Q: The target is the sigma factor-binding protein Crl from Gammaproteobacteria, with the sequence MTTDTVTHRKLVRKFTAIGPYLREAKSNESEYFFDCLAVCASAKALPEAREFWGWWLMLTTEDSQNFEFHYQLGFFDASGQWQERALPKKHEAEVARTLRDFYDKLGSCMNSLSLSIRPSPALGNNHLLSAA

The starting minibinder is MKKIDFDEFVDDPENGLYSKEVMRELLKMSDAELEEVFASMSDGQKFNLRYTLQQIMQNPAKFGFDNLKIRLDVMYEVLVELISDQ

The predicted pose of the binder on its target:
């Protein structure tokens, strides 16, 4: 059975059209990496010293048709490096909102390409996106 | 042409976004001009610009940029090519 094959180049183009999330340099034919700076933690500091609460999401595939995702919420320091940190309660809703907004757009994009997406088993059953 | 001061706090102190004025100046630039400006920015300034773009592009109409989606996309593409793998 021959199915349509979606190329890496086409996926990059489609994912970039979702919004400014895809990190192409961290992505390849089997892995697509996205991140988002959702809330500034240090708005009173000069821009070079600002830090952000946000998330990253990795989309993986072994057959270019069926994709799994996993993600983490946490912290981007002033150098842009990721750190696992529990979100402050006051920012949980906004960070979750940005991730859900992206996830809805990703799902629509994948559906338009007849591609499937599901959570990685590593996320377990009680994660932010389980109840879309 | 006025020089953009990327260290100026001209936004709401609670959110850290670059001002609409700064973003409008950047949106007027050609791709070549954007590359030159971005190459001169510190990593932190570029990171804050990425933050600002991510907020605007989620809802351009909220920020008054709904008719500039193509230019926003171009600016983002130019910016991420200059950001390291951070």
């Amino acid at each position: 059975m021959t199915t349509d094959t979606v190329t890496h180049r086409k996926l990059v183009r489609k994912f970039t059209a979702i919004g400014p999330y895809l990190r192409e340099a961290k992505s390849n034919e089997s892995e697509y990496f996205f991140d988002c700076l959702a809330v500034c933690a240090s708005a009173k500091a000069l821009p070079e010293a600002r830090e952000f609460w946000g998330w990253w999401l990795m989309l993986t595939t072994e057959d270019s048709q069926n994709f799994e995702f996993h993600y983490q919420l946490g912290f981007f320091d002033a150098s842009g490096q990721w750190q696992e940190r529990a979100l402050p309660k006051k920012h949980e809703a906004e960070v979750a909102r940005t991730l859900r907004d992206f996830y809805d757009k990703l799902g629509s994009c994948m559906n338009s390409l007849s591609l499937s997406i599901r959570p990685s088993p590593a996320l377990g059953n009680n994660h932010l996106l389980s109840a879309a | 042409m006025k020089k953009i001061d990327f260290d100026e706090f001209v936004d709401d102190p609670e959110n850290g976004l670059y001002s609409k004025e700064v973003m409008r100046e950047l949106l007027k630039m050609s791709d070549a001009e954007l590359e030159e400006v971005f190459a001169s920015m510190s990593d932190g300034q570029k990171f804050n610009l990425r933050y600002t773009l991510q907020q605007i592009m989620q809802n351009p109409a909220k920020f008054g940029f709904d008719n500039l989606k193509i230019r926003l996309d171009v600016m983002y593409e130019v910016l991420v090519e200059l950001i390291s793998d951070q």

A: All structures and binding effects here are computed predictions, not experimental measurements.

Q: The first candidate is F47→M, in the binder's third helix, where the phenylalanine rests against the target's L37, F52, F76 and G80. How does it fare?

A: It ranks better and becomes the current lead. Methionine keeps only L37 and G80, but the binder's Q45, N48 and R50 gain contacts with the target's E48, F52 and L37, respectively. A flexible hydrophobic chain may let the helix settle more comfortably than a rigid ring does.

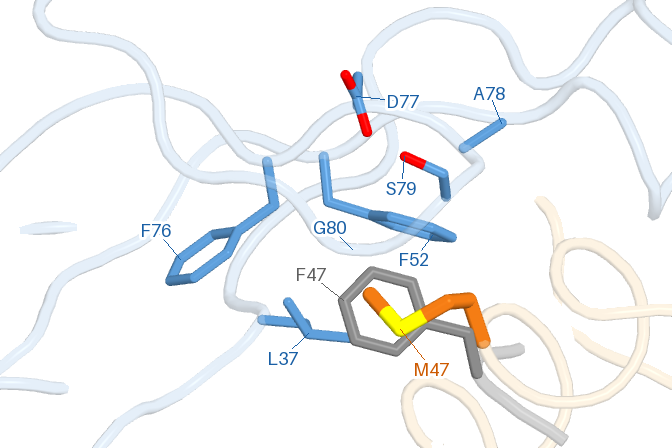
Binder edit F47→M near the target's L37, F52, F76 and G80, with the old side chain gray, the new one orange and target residues blue. Dashes in these pictures mark polar contacts in a single prediction; a bond that most other predictions lack is treated as absent in the text.

Q: In the binder's fourth helix, V80 only grazes the target's R23. What does V80→D do?

A: It is predicted to boost binding and is carried forward. Aspartate forms a salt bridge with R23 and a hydrogen bond to the target's E24 backbone, while the binder's Y76 gains one to the L22 backbone. Negative charge probably suits this arginine-bearing loop better than a nonpolar group.

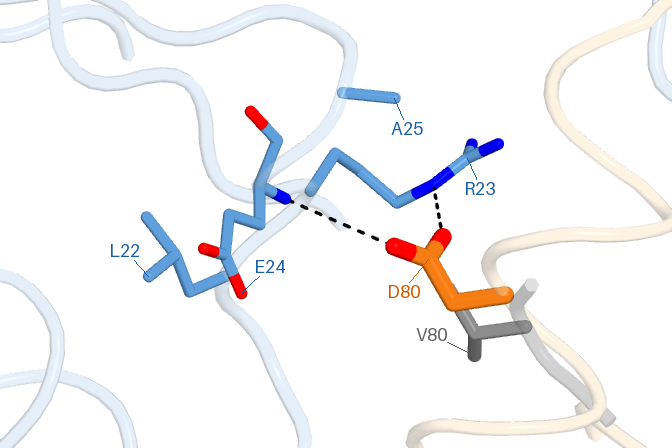
V80→D beside the target's L22, R23, E24 and A25.

Q: What about D43→M in helix 3, where the binder's aspartate brushes the target's A78 and S79?

A: The ranking is about the same, so the current lead stays. Methionine lies against S79, but a small polar residue probably offers it little hydrophobic surface.

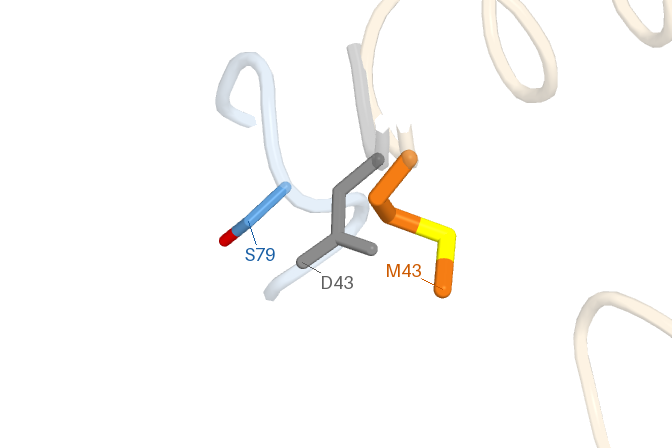
D43→M beside the target's S79.

Q: Next is D11→E/N15→T/Q45→E. In a binder loop, D11 has no steady partner and N15 skims the target's C40 and A43; in helix 3, Q45 leans on the target's E48. What happens?

A: The calculation disfavors the set, and it is dropped. E11 gains a salt bridge with the target's R50, T15 remains marginal, and E45 scarcely reaches P47 and E48. Repulsion between E45 and E48 is plausible, though no edit is isolated.

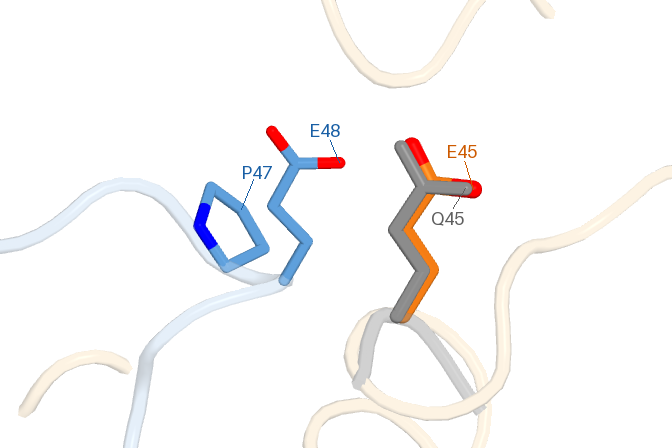
Q45→E near the target's P47 and E48.

Q: The binder's loop residue F9 is in faint contact with the target's L46. How does F9→L compare?

A: It ranks level with the current lead and is not kept. Leucine has no steady target contact, suggesting that the ring adds little to this interface.

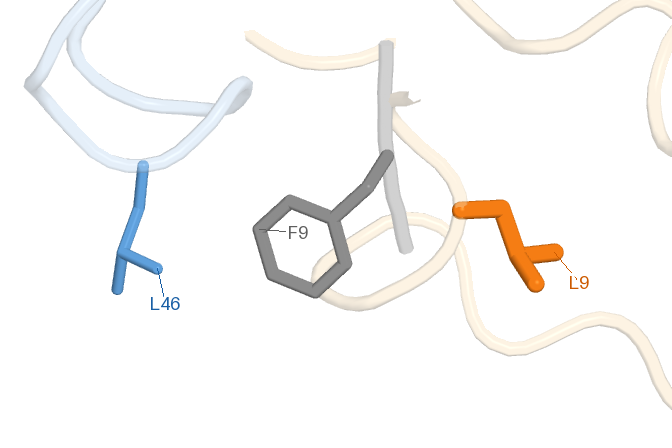
F9→L near the target's L46.

Q: And Q45→N, shortening the binder side chain that meets the target's E48?

A: Predicted binding is essentially unchanged, and Q45 stays. Asparagine still reaches E48, so either neutral amide seems adequate.

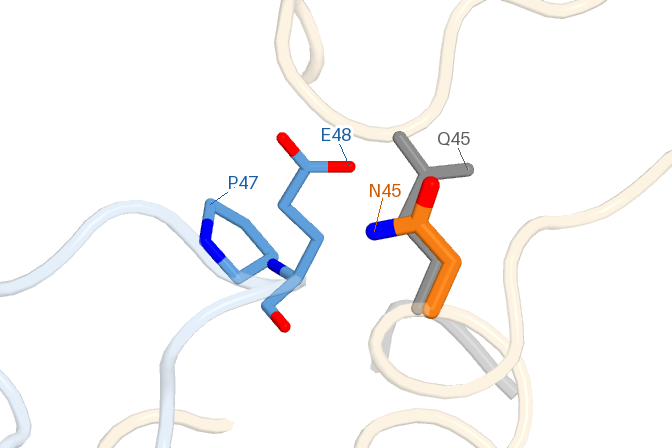
Q45→N beside the target's P47 and E48.

Q: The binder's N48, in helix 3, sits against the target's P47 and F52. What comes of N48→Q?

A: It ranks worse and is discarded. Glutamine keeps P47 and hydrogen-bonds to the target's R50, but loses F52, and the binder's Q45 loses E48. The longer chain may disturb the local fit by more than its hydrogen bond repays.

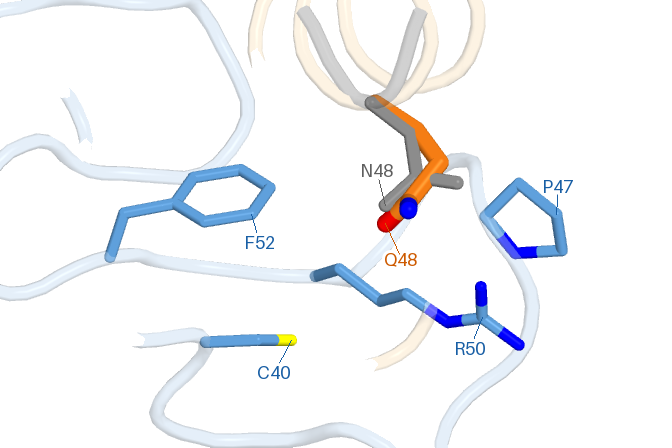
N48→Q among the target's C40, P47, R50 and F52.

Q: Now V10→A/L27→V/Q58→N. The binder's loop residue V10 grazes the target's R50, L27 in helix 1 has no steady partner, and Q58 in helix 3 lightly touches Y21, C36, R97 and T98. What is the result?

A: The calculation favors this candidate, which becomes the current lead. A10 and V27 make no steady target contact, while N58 rests on the target's P20 and hydrogen-bonds to Y21. The binder's D7 and D80 gain hydrogen bonds to the target backbone at E48 and A25, respectively, and its Q55 loses one at L37. The overall fit may be closer, but no single edit can be credited.

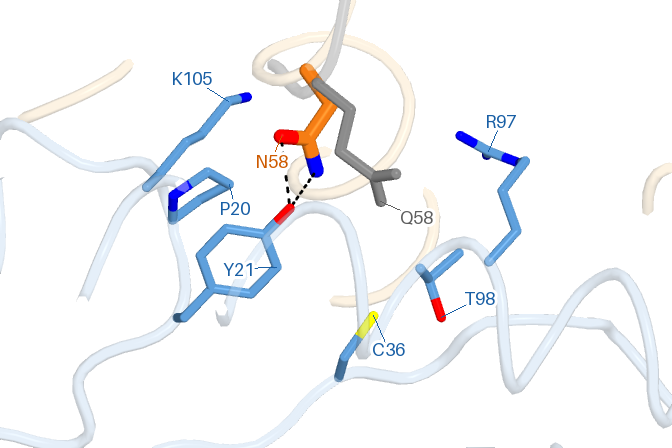
Q58→N near the target's P20, Y21, C36 and R97.

Q: M57, in the binder's third helix, covers the target's P20. How does M57→R do?

A: It is predicted to diminish binding sharply, so M57 stays. Arginine still meets P20, but the binder's D7 loses its contacts with the target's P47 and E48. A charged group may be costly against a nonpolar proline, though the contacts alone do not explain so large a drop.

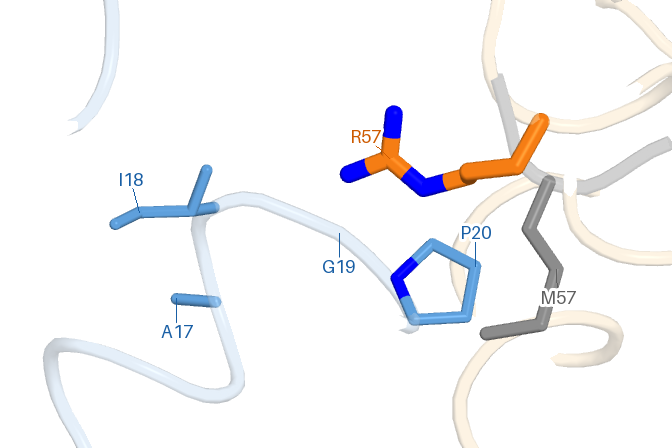
M57→R beside the target's A17, I18, G19 and P20.

Q: What about E14→D, at a binder loop position with no steady target contact?

A: The calculation has no real preference, and the current lead stands. Aspartate just brushes the target's A43 and K44. The binder's D7 loses E48 and its Y51 loses a hydrogen bond to the C40 backbone, so those contacts appear dispensable.

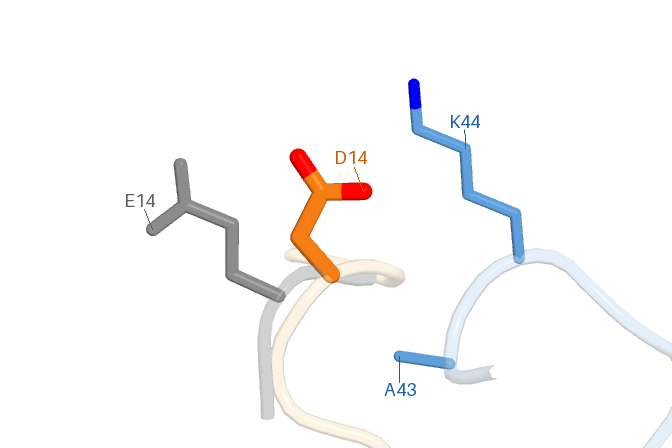
E14→D near the target's A43 and K44.

Q: Back at the binder's N48, which touches the target's P47 and F52, what does N48→T give?

A: It ranks about the same and is not adopted. Threonine lies against P47 and hydrogen-bonds to its backbone. It gives up F52, as glutamine does, so compact size may matter more here than that contact.

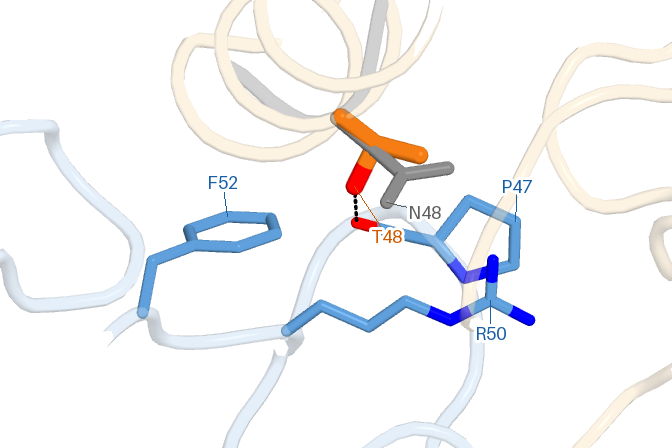
N48→T near the target's P47, R50 and F52.

Q: The binder's E81, in helix 4, has no steady target partner. How does E81→Q fare?

A: Predicted binding holds steady, and E81 remains. Glutamine only skims the target's A25, so charge seems unimportant at this edge of the interface.

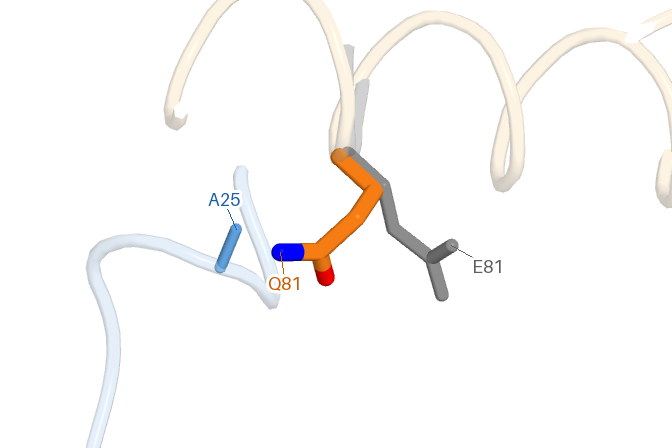
E81→Q near the target's A25.

Q: The binder's R50, in helix 3, forms a salt bridge with the target's D35 and touches L37, while lying near the like-charged R23. What happens with R50→L?

A: It ranks far worse and is rejected. Leucine retains L37 but cannot pair with D35, and the binder's D7 loses P47 and E48. The salt bridge is probably worth much more than any relief from repulsion by R23.

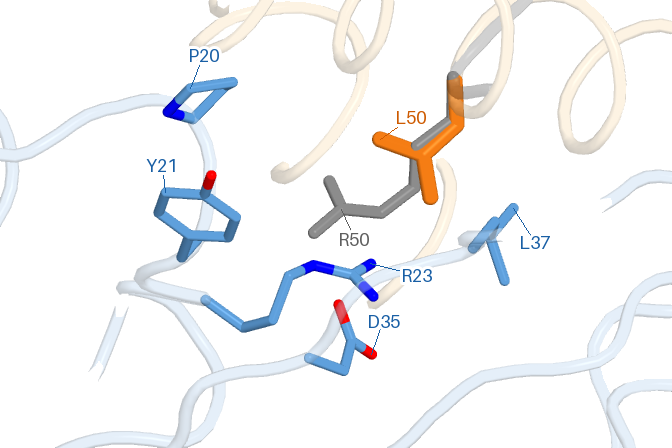
R50→L near the target's R23, D35 and L37.

Q: In helix 4, the binder's Y76 rests on the target's P20 and hydrogen-bonds to the backbone of P20, Y21 and L22. What does Y76→M do?

A: The ranking hardly moves, and the current lead is retained. Methionine loses those bonds and only grazes P20. The binder's R50 and Q54 pick up contacts with the target's Y21, which may compensate.

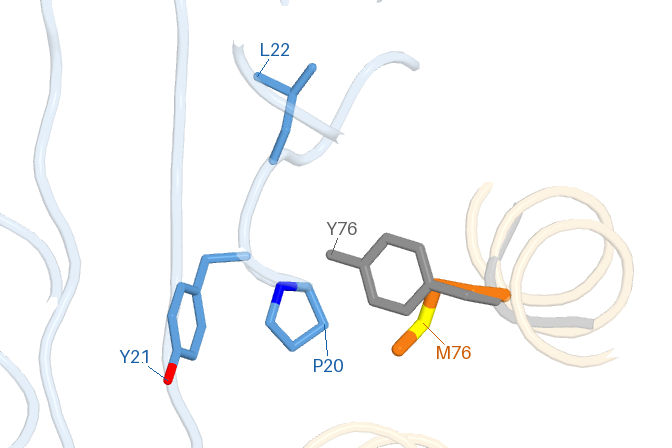
Y76→M beside the target's P20, Y21 and L22.

Q: Consider E14→D/M47→H/Q54→R. The binder's E14 has no steady partner, and M47 touches the target's L37 and G80. Q54, in helix 3, contacts P20 and hydrogen-bonds to the backbone of P20, D35 and L37. How does this compare?

A: It is strongly disfavored by the calculation and goes no further. D14 brushes the target's A43 and K44, and H47 loses L37. R54 bonds to the L37 and A38 backbone instead of the original set, and approaches the target's positive R97. Since E14→D alone is neutral, the likelier causes are a more polar residue at 47, a long charged one at 54, or both.

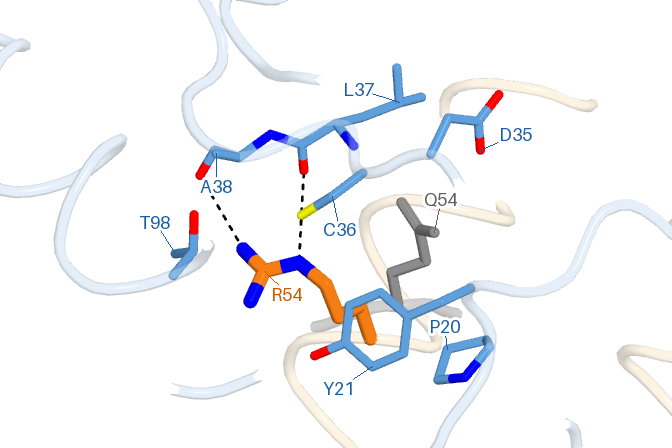
Q54→R among the target's P20, Y21, D35, C36, L37 and A38.

Q: Then there is D7→Q/N58→Y/E77→D. The binder's loop residue D7 meets the target's P47 and E48, N58 engages P20 and Y21, and E77 in helix 4 grazes T16. What is the prediction?

A: The combination is predicted to diminish binding and is set aside. Q7 has no steady contact, Y58 leaves P20 and Y21 to hydrogen-bond with the target's R97 and D101, and D77 lies near the like-charged E24. The new bonds may not offset the other changes, but the blame cannot be divided.

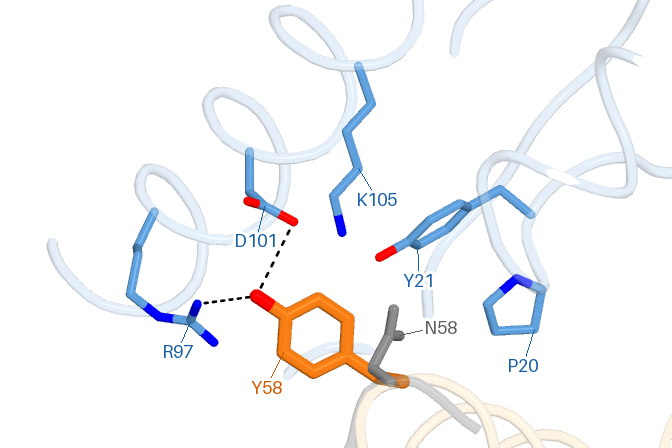
N58→Y near the target's P20, Y21, R97 and D101.

Q: What if N58→A removes the binder amide that touches the target's P20 and hydrogen-bonds to Y21?

A: It ranks on a par with the current lead, which keeps N58. Alanine makes only faint contact with either residue. The hydrogen bond therefore seems inessential, and is unlikely by itself to explain the gain from V10→A/L27→V/Q58→N.

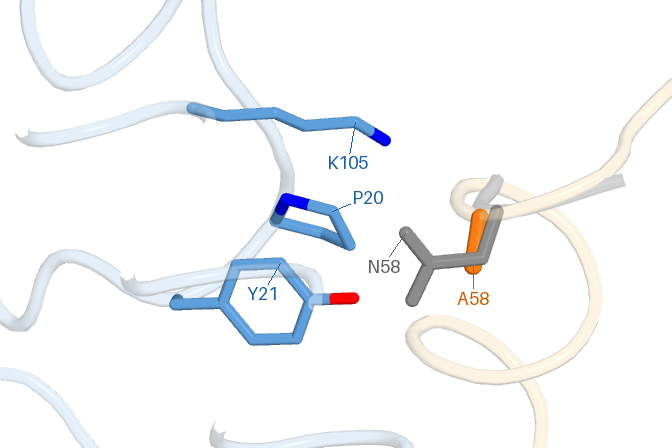
N58→A near the target's P20 and Y21.

Q: How about E14→N/Q45→M/Y51→F? The binder's E14 has no steady partner and Q45 meets the target's E48. Y51, in helix 3, nestles against L37, V39, C40 and F52 and hydrogen-bonds to the C40 backbone.

A: The calculation neither favors nor disfavors it, and nothing is carried forward. N14 stays clear of the target, M45 touches P47 and E48, and the binder's D7 loses both. F51 keeps the nonpolar contacts without the hydrogen bond, suggesting the ring matters more than the hydroxyl, although the other edits could mask a cost.

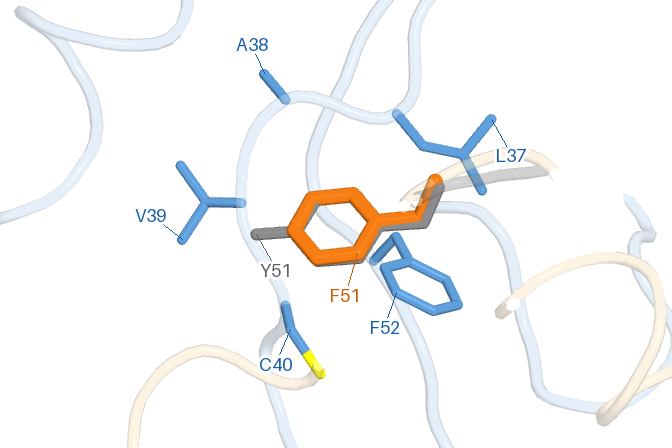
Y51→F against the target's L37, V39, C40 and F52.

Q: And E77→D on its own, where the binder's glutamate skims the target's T16?

A: Predicted binding is much the same, so E77 stays. Aspartate makes no steady contact. This suggests that the drop with D7→Q/N58→Y/E77→D involves at least one of the other edits.

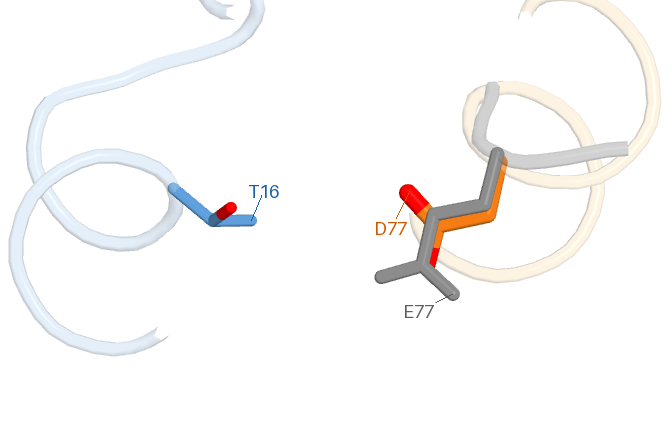
E77→D near the target's T16.

Q: Which design ranks best overall?

A: The current lead, carrying V10→A/L27→V/F47→M/Q58→N/V80→D, ranks far better than the start and has a confidently predicted interface. Its sequence is MKKIDFDEFADDPENGLYSKEVMRELVKMSDAELEEVFASMSDGQKMNLRYTLQQIMNNPAKFGFDNLKIRLDVMYEVLDELISDQ

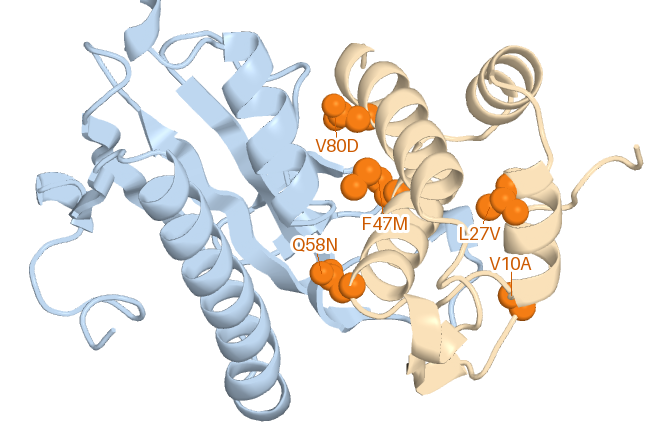
The final complex, with the target pale blue, the binder pale orange and side chains that differ from the start as orange spheres.

Q: What does this target want from a binder?

A: The predictions favor an interface built on the binder's third helix, with nonpolar side chains around the target's L37: flexible methionine at 47 and an aromatic ring at 51, though that ring's removal is untested. They also favor opposite charges paired across the interface, the binder's R50 with the target's D35 and the binder's D80 with the target's R23.

Near the target's P20, the best design has methionine at 57 and a glutamine at 54 that hydrogen-bonds to the target backbone. Position 48 does best with a compact polar residue, asparagine or threonine. Binder positions 9, 14, 43, 76, 77 and 81 tolerate the replacements tried individually, and 58 accepts alanine.

The calculation disfavors leucine at 50, arginine at 57 and glutamine at 48. Glutamate at 45, histidine at 47, arginine at 54 and tyrosine at 58 are suspect only as parts of combinations that rank worse. An added hydrogen bond or salt bridge is no guarantee of better predicted binding; the side chain's size and charge must also suit its neighbors.